Designing a nanobody against the toxin RelE

The target is the addiction module toxin RelE from Bacteroidota.

Target sequence: MKYTIKPLSQFMKAAKRLKKRYASFVEDYERLLDSLEANPALGTSLGNNMRKIRMGVVSKGKGKRGGLRVVTYTIIVAIEETHIYLVYIYDKSDQNNVTEAELKEILKRNNLL

Starting nanobody, numbered sequentially rather than by an antibody scheme: EVQLLESGGGEVQPGGSLRLSCAASGFTFGLYTMSWYRQAPGKQREWVSTITASGYTYYAESVKGRFTISRDNAKNTLYLQMSSLRAEDTAVYYCAKRERILGDFSREIQIYWGQGTLVTVKP

Predicted starting complex, target first:
Amino acid sequence: MKYTIKPLSQFMKAAKRLKKRYASFVEDYERLLDSLEANPALGTSLGNNMRKIRMGVVSKGKGKRGGLRVVTYTIIVAIEETHIYLVYIYDKSDQNNVTEAELKEILKRNNLL
Amino acid sequence: EVQLLESGGGEVQPGGSLRLSCAASGFTFGLYTMSWYRQAPGKQREWVSTITASGYTYYAESVKGRFTISRDNAKNTLYLQMSSLRAEDTAVYYCAKRERILGDFSREIQIYWGQGTLVTVKP
Repeated sequence: MKYTIKPLSQFMKAAKRLKKRYASFVEDYERLLDSLEANPALGTSLGNNMRKIRMGVVSKGKGKRGGLRVVTYTIIVAIEETHIYLVYIYDKSDQNNVTEAELKEILKRNNLL
Repeated sequence: EVQLLESGGGEVQPGGSLRLSCAASGFTFGLYTMSWYRQAPGKQREWVSTITASGYTYYAESVKGRFTISRDNAKNTLYLQMSSLRAEDTAVYYCAKRERILGDFSREIQIYWGQGTLVTVKP
């Protein structure tokens, strides 16, 4: 069995902005990937094979409180191969949520719908 | 060659307990994240629990509070203590070694499986 964690284009754009904002971002991102590797069902289900995950930012302060949100999309691409796509990432201080329509548009732009 | 041998499966009544073991060889056990998966008849294999090389533990929501994963690096052995067992826990349980292959912003994980041990919770 193999699975791959891959960021999509809109995730990467948002991640680059957050990296400039938060000095600890790269280390925090690595911890997120370690958590997903350990627990592929991490986060709260949004339906449609998507999940929402809290991601702590050390340079933002006190653990995961008021941290970032990451949306994932999981598909089985082969009998023994699964992809976990990182669809979007956002700062709770910038926006409270993300809509299903926005997430579907990201998936369509990346040829996943 | 990675070898994983599960044992400790069997029949148990609802509410009962079992301890699964996985003897590992062919790699430096203490350096790798290890997991338990299970597969019920007619269903896809599902993740149950993970323990990192440094000892952090993670659980599927369906088993949280009932199952405890642990490791003994001196004995190259992974454990799953199962309690408060239910009919839906009936499955073949697999020991799994997880290996990271690529880095950067993307990550590829290879999973190596044991042969499995059957756990049957009688109705």

Every structure and outcome here is a model's prediction, not an experimental result.

1. R100H replaces the binder's Arg100, in CDR3. Its contacts are unknown, since the starting design cannot be placed reliably on RelE. Is the variant predicted to bind worse? Yes, worse, so the starting design stays. The variant has no reliable pose either, leaving no contacts to explain the result.

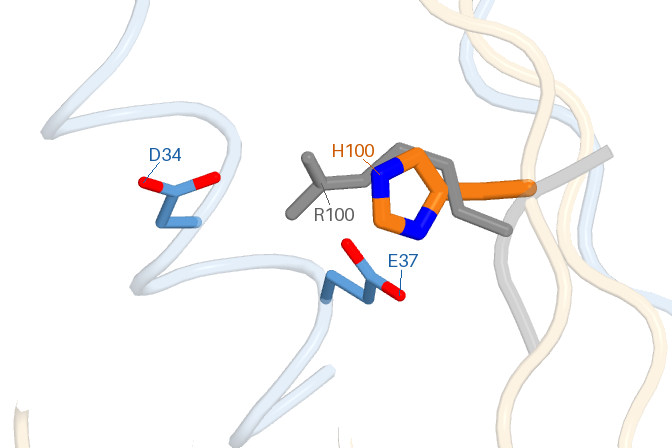
R100H near target Asp34 and Glu37, with the old side chain gray, the new one orange and target residues blue. Here and below, any dashes link polar atoms that lie close in one sampled model; the text follows the consensus of the predictions, so the two can differ.

2. R98L, R107V and E108T remove charges from CDR3 of the same unplaced design. Should the binder become less sticky? No, it is predicted to become far stickier, and this is now the best design so far. A definite pose emerges: binder Leu98 rests against the target's helical Glu37, Val107 forms a backbone hydrogen bond with target Ile5, and Thr108 lies against target Lys2 while hydrogen-bonding to Thr4. Valine and threonine favor extended backbones, which may help CDR3 pair with the target's strand, but no single replacement can take the credit.

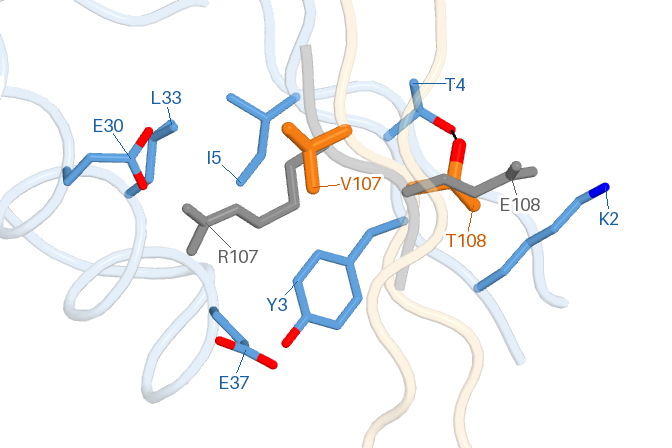
R107V and E108T with target Lys2, Tyr3, Thr4, Ile5 and Glu37.

3. F105Y, I109S and Q110I alter CDR3. Binder Phe105 touches target Met12, Ile109 pairs backbones with target Tyr3 and packs against Tyr3 and Glu37, and Gln110 hydrogen-bonds to the backbone of target Met1. Does this round affect predicted binding? It seems to: binding weakens greatly. The pose becomes uncertain. Losing isoleucine's nonpolar bulk is one plausible cause, though the effects cannot be separated.

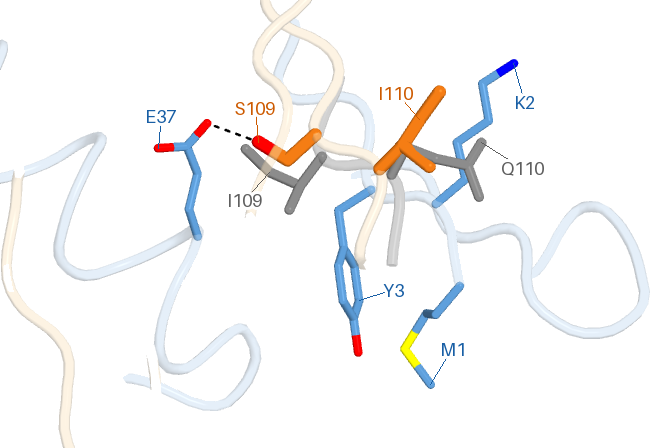
I109S and Q110I with target Met1, Lys2, Tyr3 and Glu37.

4. T108I replaces the CDR3 threonine that touches target Lys2 and hydrogen-bonds to Thr4. What is the expected affinity change? A decrease. Isoleucine meets both residues but has no hydroxyl, so the missing hydrogen bond probably explains the loss.

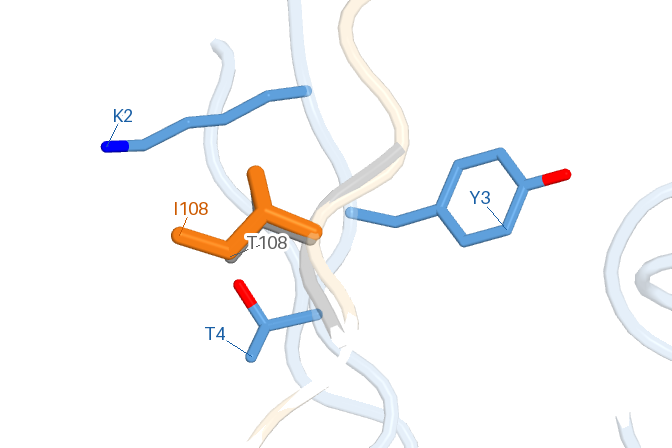
T108I with target Lys2, Tyr3 and Thr4.

5. T50I in CDR2 comes with I109Y and I111V in CDR3. Binder Thr50 touches target Ala38 and hydrogen-bonds to its backbone, while Ile109 and Ile111 pair with and pack against target Tyr3 and Met1, respectively. Is modelled binding tighter, looser or the same? Far looser. No dependable pose remains. Tyrosine may crowd the strand pairing, but either of the other replacements could also be responsible.

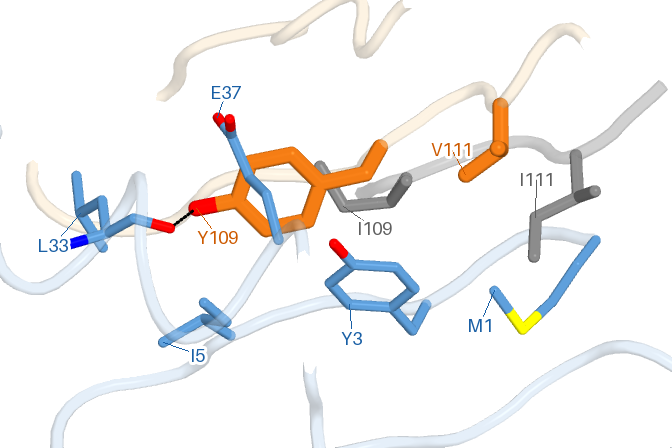
I109Y and I111V with target Met1, Tyr3, Ile5, Leu33 and Glu37.

6. R100L replaces the CDR3 arginine, which now forms salt bridges with target Glu30, Asp34 and Glu37. Would the variant bind better or worse than the best design so far? Far worse, the model predicts. The binder can no longer be placed reliably, probably because leucine offers no positive charge to this acidic helix face.

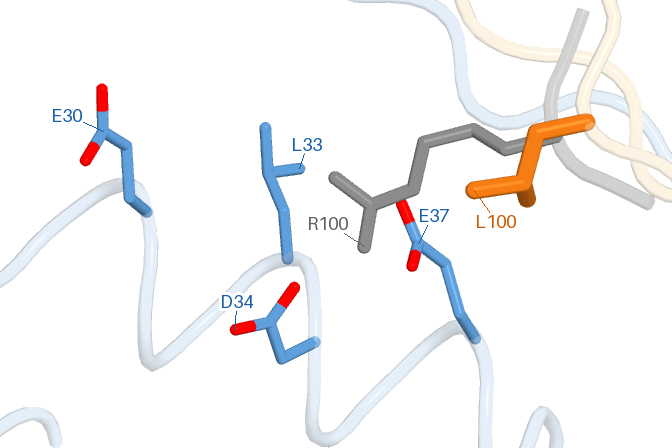
R100L with target Glu30, Leu33, Asp34 and Glu37.

7. R100S puts a small polar residue in place of the same salt-bridging arginine. Is this variant expected to bind worse? Yes, worse. Serine only grazes target Glu37, and binder Leu98 loses its contact there, although Val107 gains packing against target Ile5 and Glu37. The lost salt bridges again seem the likely cost, with serine perhaps easier than leucine to accommodate among acidic groups.

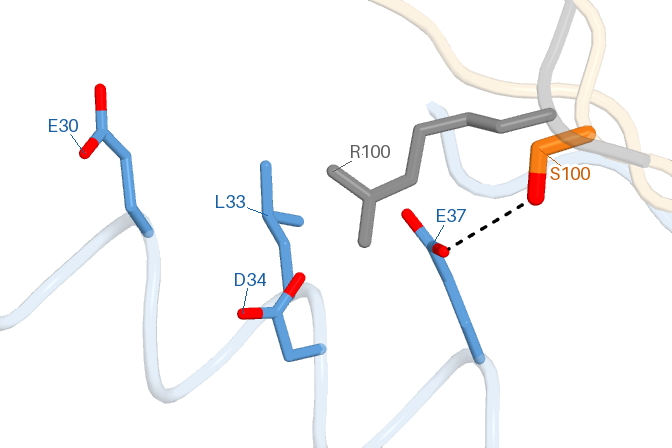
R100S with target Glu30, Leu33, Asp34 and Glu37.

8. L98V shortens the CDR3 side chain that rests on target Glu37. Does the modelled binder become less sticky? Yes, much less. Valine still touches Glu37, so the contacts do not explain the drop.

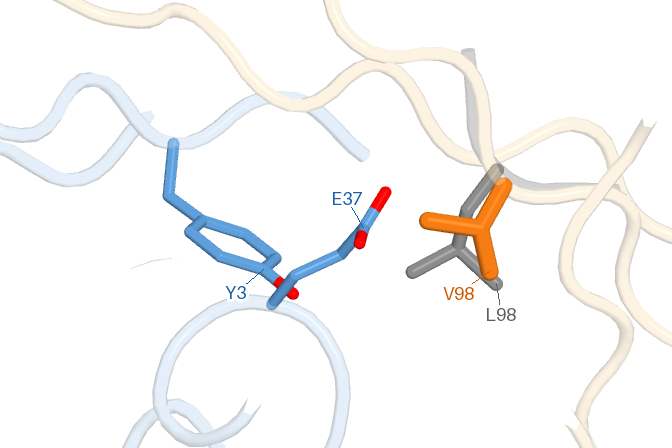
L98V with target Tyr3 and Glu37.

9. T33S removes a methyl group from a CDR1 residue that only brushes target Glu37. Does it affect predicted binding? It seems to: binding improves, and the replacement is carried forward. Binder Ser33 hydrogen-bonds to Glu37, perhaps because its hydroxyl can turn toward the glutamate more freely.

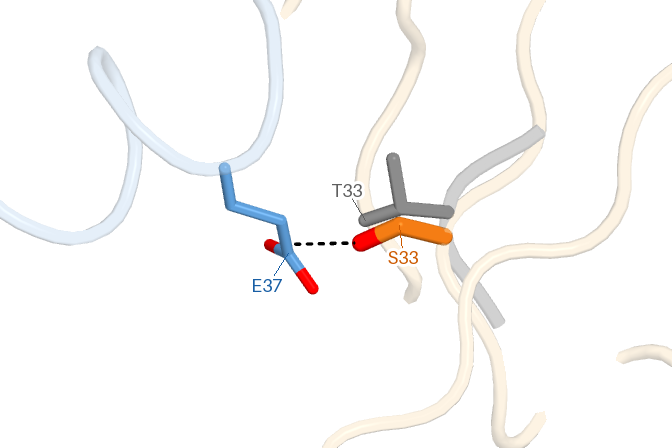
T33S with target Glu37.

10. S33N changes that hydrogen-bonding serine, while Y56F and Y58V replace CDR2 tyrosines lying against target Arg31 and Ala38, respectively. What affinity change is expected? A large decrease. Binder Asn33 keeps the bond to target Glu37, but Phe56 has no lasting contact and Val58 scarcely reaches Ala38. Reduced CDR2 packing along the helix seems likely to matter, though no replacement is isolated.

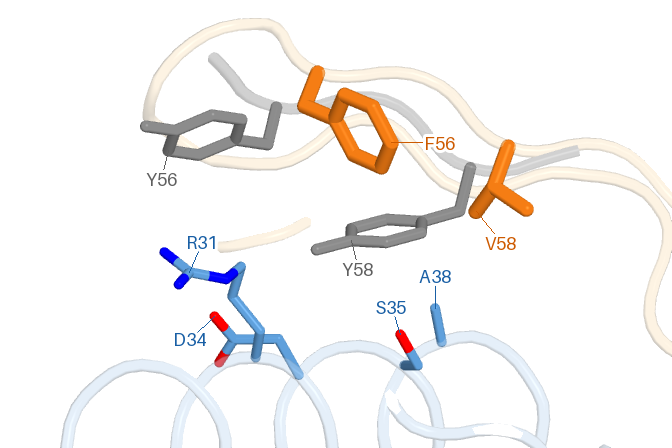
Y58V and Y56F with target Arg31, Asp34, Ser35 and Ala38.

11. Y56R replaces just the CDR2 tyrosine that leans on target Arg31. Is the predicted verdict tighter, looser or the same? Much looser. Binder Arg56 hardly meets Arg31, and Leu98 loses its packing against target Glu37. Tyrosine can lie flat against an arginine, whereas another positive charge may be repelled.

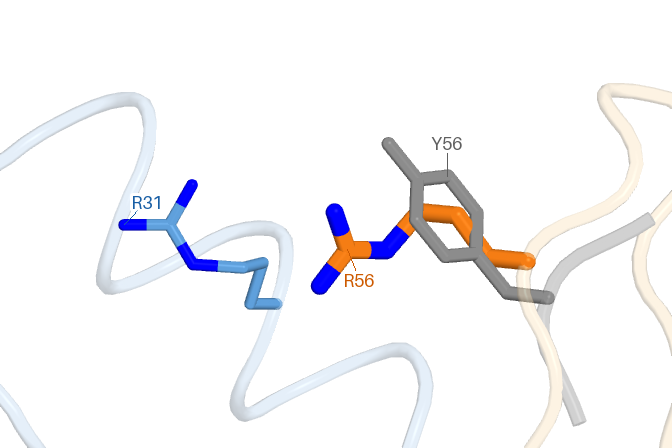
Y56R with target Arg31.

12. T50P and Y56N change CDR2 residues touching target Ala38 and Arg31, and I109V trims the CDR3 residue touching target Tyr3 and Glu37. Would binding be better or worse than in the best design so far? Far worse, by prediction. Binder Pro50 and Val109 retain their partners, but Asn56 has none, and framework Trp47 and CDR3 Leu98 lose packing against target Ala38 and Glu37, respectively. Proline may distort the backbone, though its share is unknown.

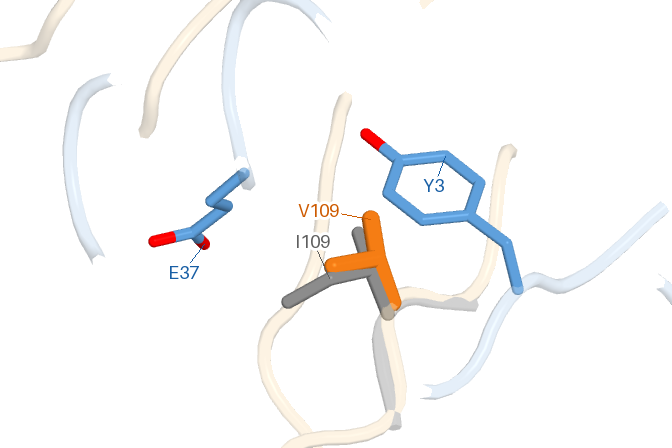
I109V with target Tyr3 and Glu37.

13. F105V removes the CDR3 aromatic ring that sits against target Met12. Is the variant predicted to bind worse? No, better, and it becomes the best design so far. Valine only skims target Pro7 and Met12, so the contacts do not account for the gain. Its preference for an extended backbone might help the nearby strand pairing.

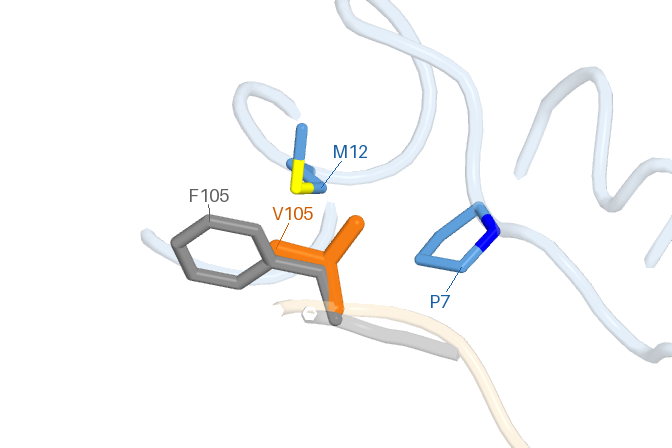
F105V with target Pro7 and Met12.

14. S54K puts a long, positive side chain at a CDR2 position with no consistent target contact. Is the binder expected to become less sticky? Yes, less sticky. Lysine finds no partner either. Binder Thr50 gains a hydrogen bond to the backbone of target Ala38, but Ser33 loses its bond to target Glu37, and Thr52 and Tyr56 come away from target Asp34 and Arg31. This suggests an indirect shift in how the loops meet the helix.

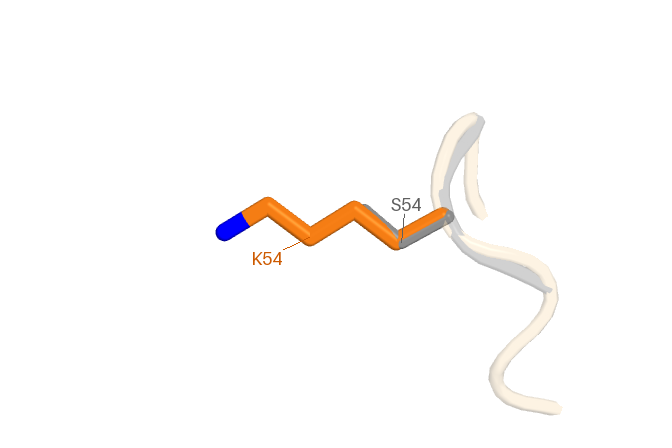
S54K, with the old binder laid onto the new pose and no target residue close enough to draw.

15. S106I enlarges the CDR3 serine lying against target Lys6. What is the expected change in affinity? A large decrease. Isoleucine still touches Lys6, but the previous round's pattern recurs: binder Thr50 gains its hydrogen bond while Ser33, Thr52 and Tyr56 lose helix contacts. Extra bulk at the strand may tilt the whole binder.

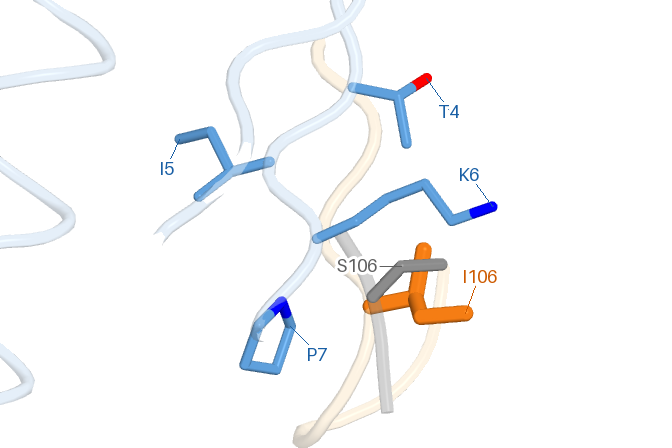
S106I with target Thr4, Ile5, Lys6 and Pro7.

16. Y56N, this time alone, replaces the CDR2 tyrosine beside target Arg31. Is computed binding tighter, looser or the same? Looser, so tyrosine stays. Asparagine makes no stable contact, binder Ser33 loses its bond to target Glu37, and Thr52 and Tyr58 lose packing against target Asp34. Since phenylalanine and arginine also fail to hold the Arg31 contact, tyrosine's ring and hydroxyl may both help seat CDR2, although phenylalanine is never tested alone.

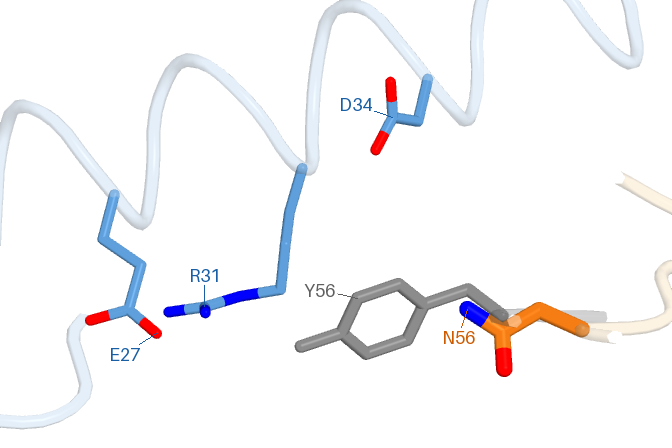
Y56N with target Glu27, Arg31 and Asp34.

The best design overall comes from round 13 and carries T33S, R98L, F105V, R107V and E108T. It has a confidently modelled interface and is predicted to bind far better than the start.

Final sequence: EVQLLESGGGEVQPGGSLRLSCAASGFTFGLYSMSWYRQAPGKQREWVSTITASGYTYYAESVKGRFTISRDNAKNTLYLQMSSLRAEDTAVYYCAKLERILGDVSVTIQIYWGQGTLVTVKP

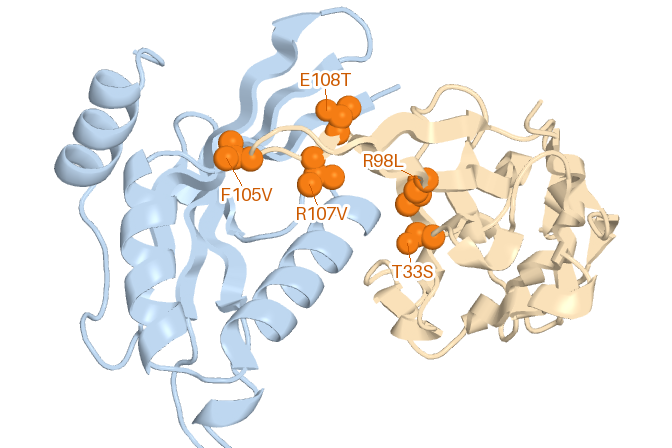
The final complex, with the target pale blue, the binder pale orange and side chains that differ from the start as orange spheres.

The predictions favor a binder that holds both RelE's first strand and its acidic helix. Along the strand, binder Val107, Ile109 and Ile111 pair backbones with target Ile5, Tyr3 and Met1, and Gln110 hydrogen-bonds to the backbone of Met1. Beta-branched side chains appear to suit this stretch, with a hydroxyl at binder position 108 for target Thr4, valine over phenylalanine at 105, and a small serine at 106.

At the helix, they favor a positive arginine at binder position 100 facing target Glu30, Asp34 and Glu37, with leucine at 98 and serine at 33 also meeting Glu37. Binder Trp47, Thr50, Thr52, Tyr56 and Tyr58 cover the target from Arg31 to Asn39. The predictions argue against removing the charge at 100, shortening Leu98, losing the hydroxyl at 108, replacing Tyr56, or putting lysine at 54 or isoleucine at 106.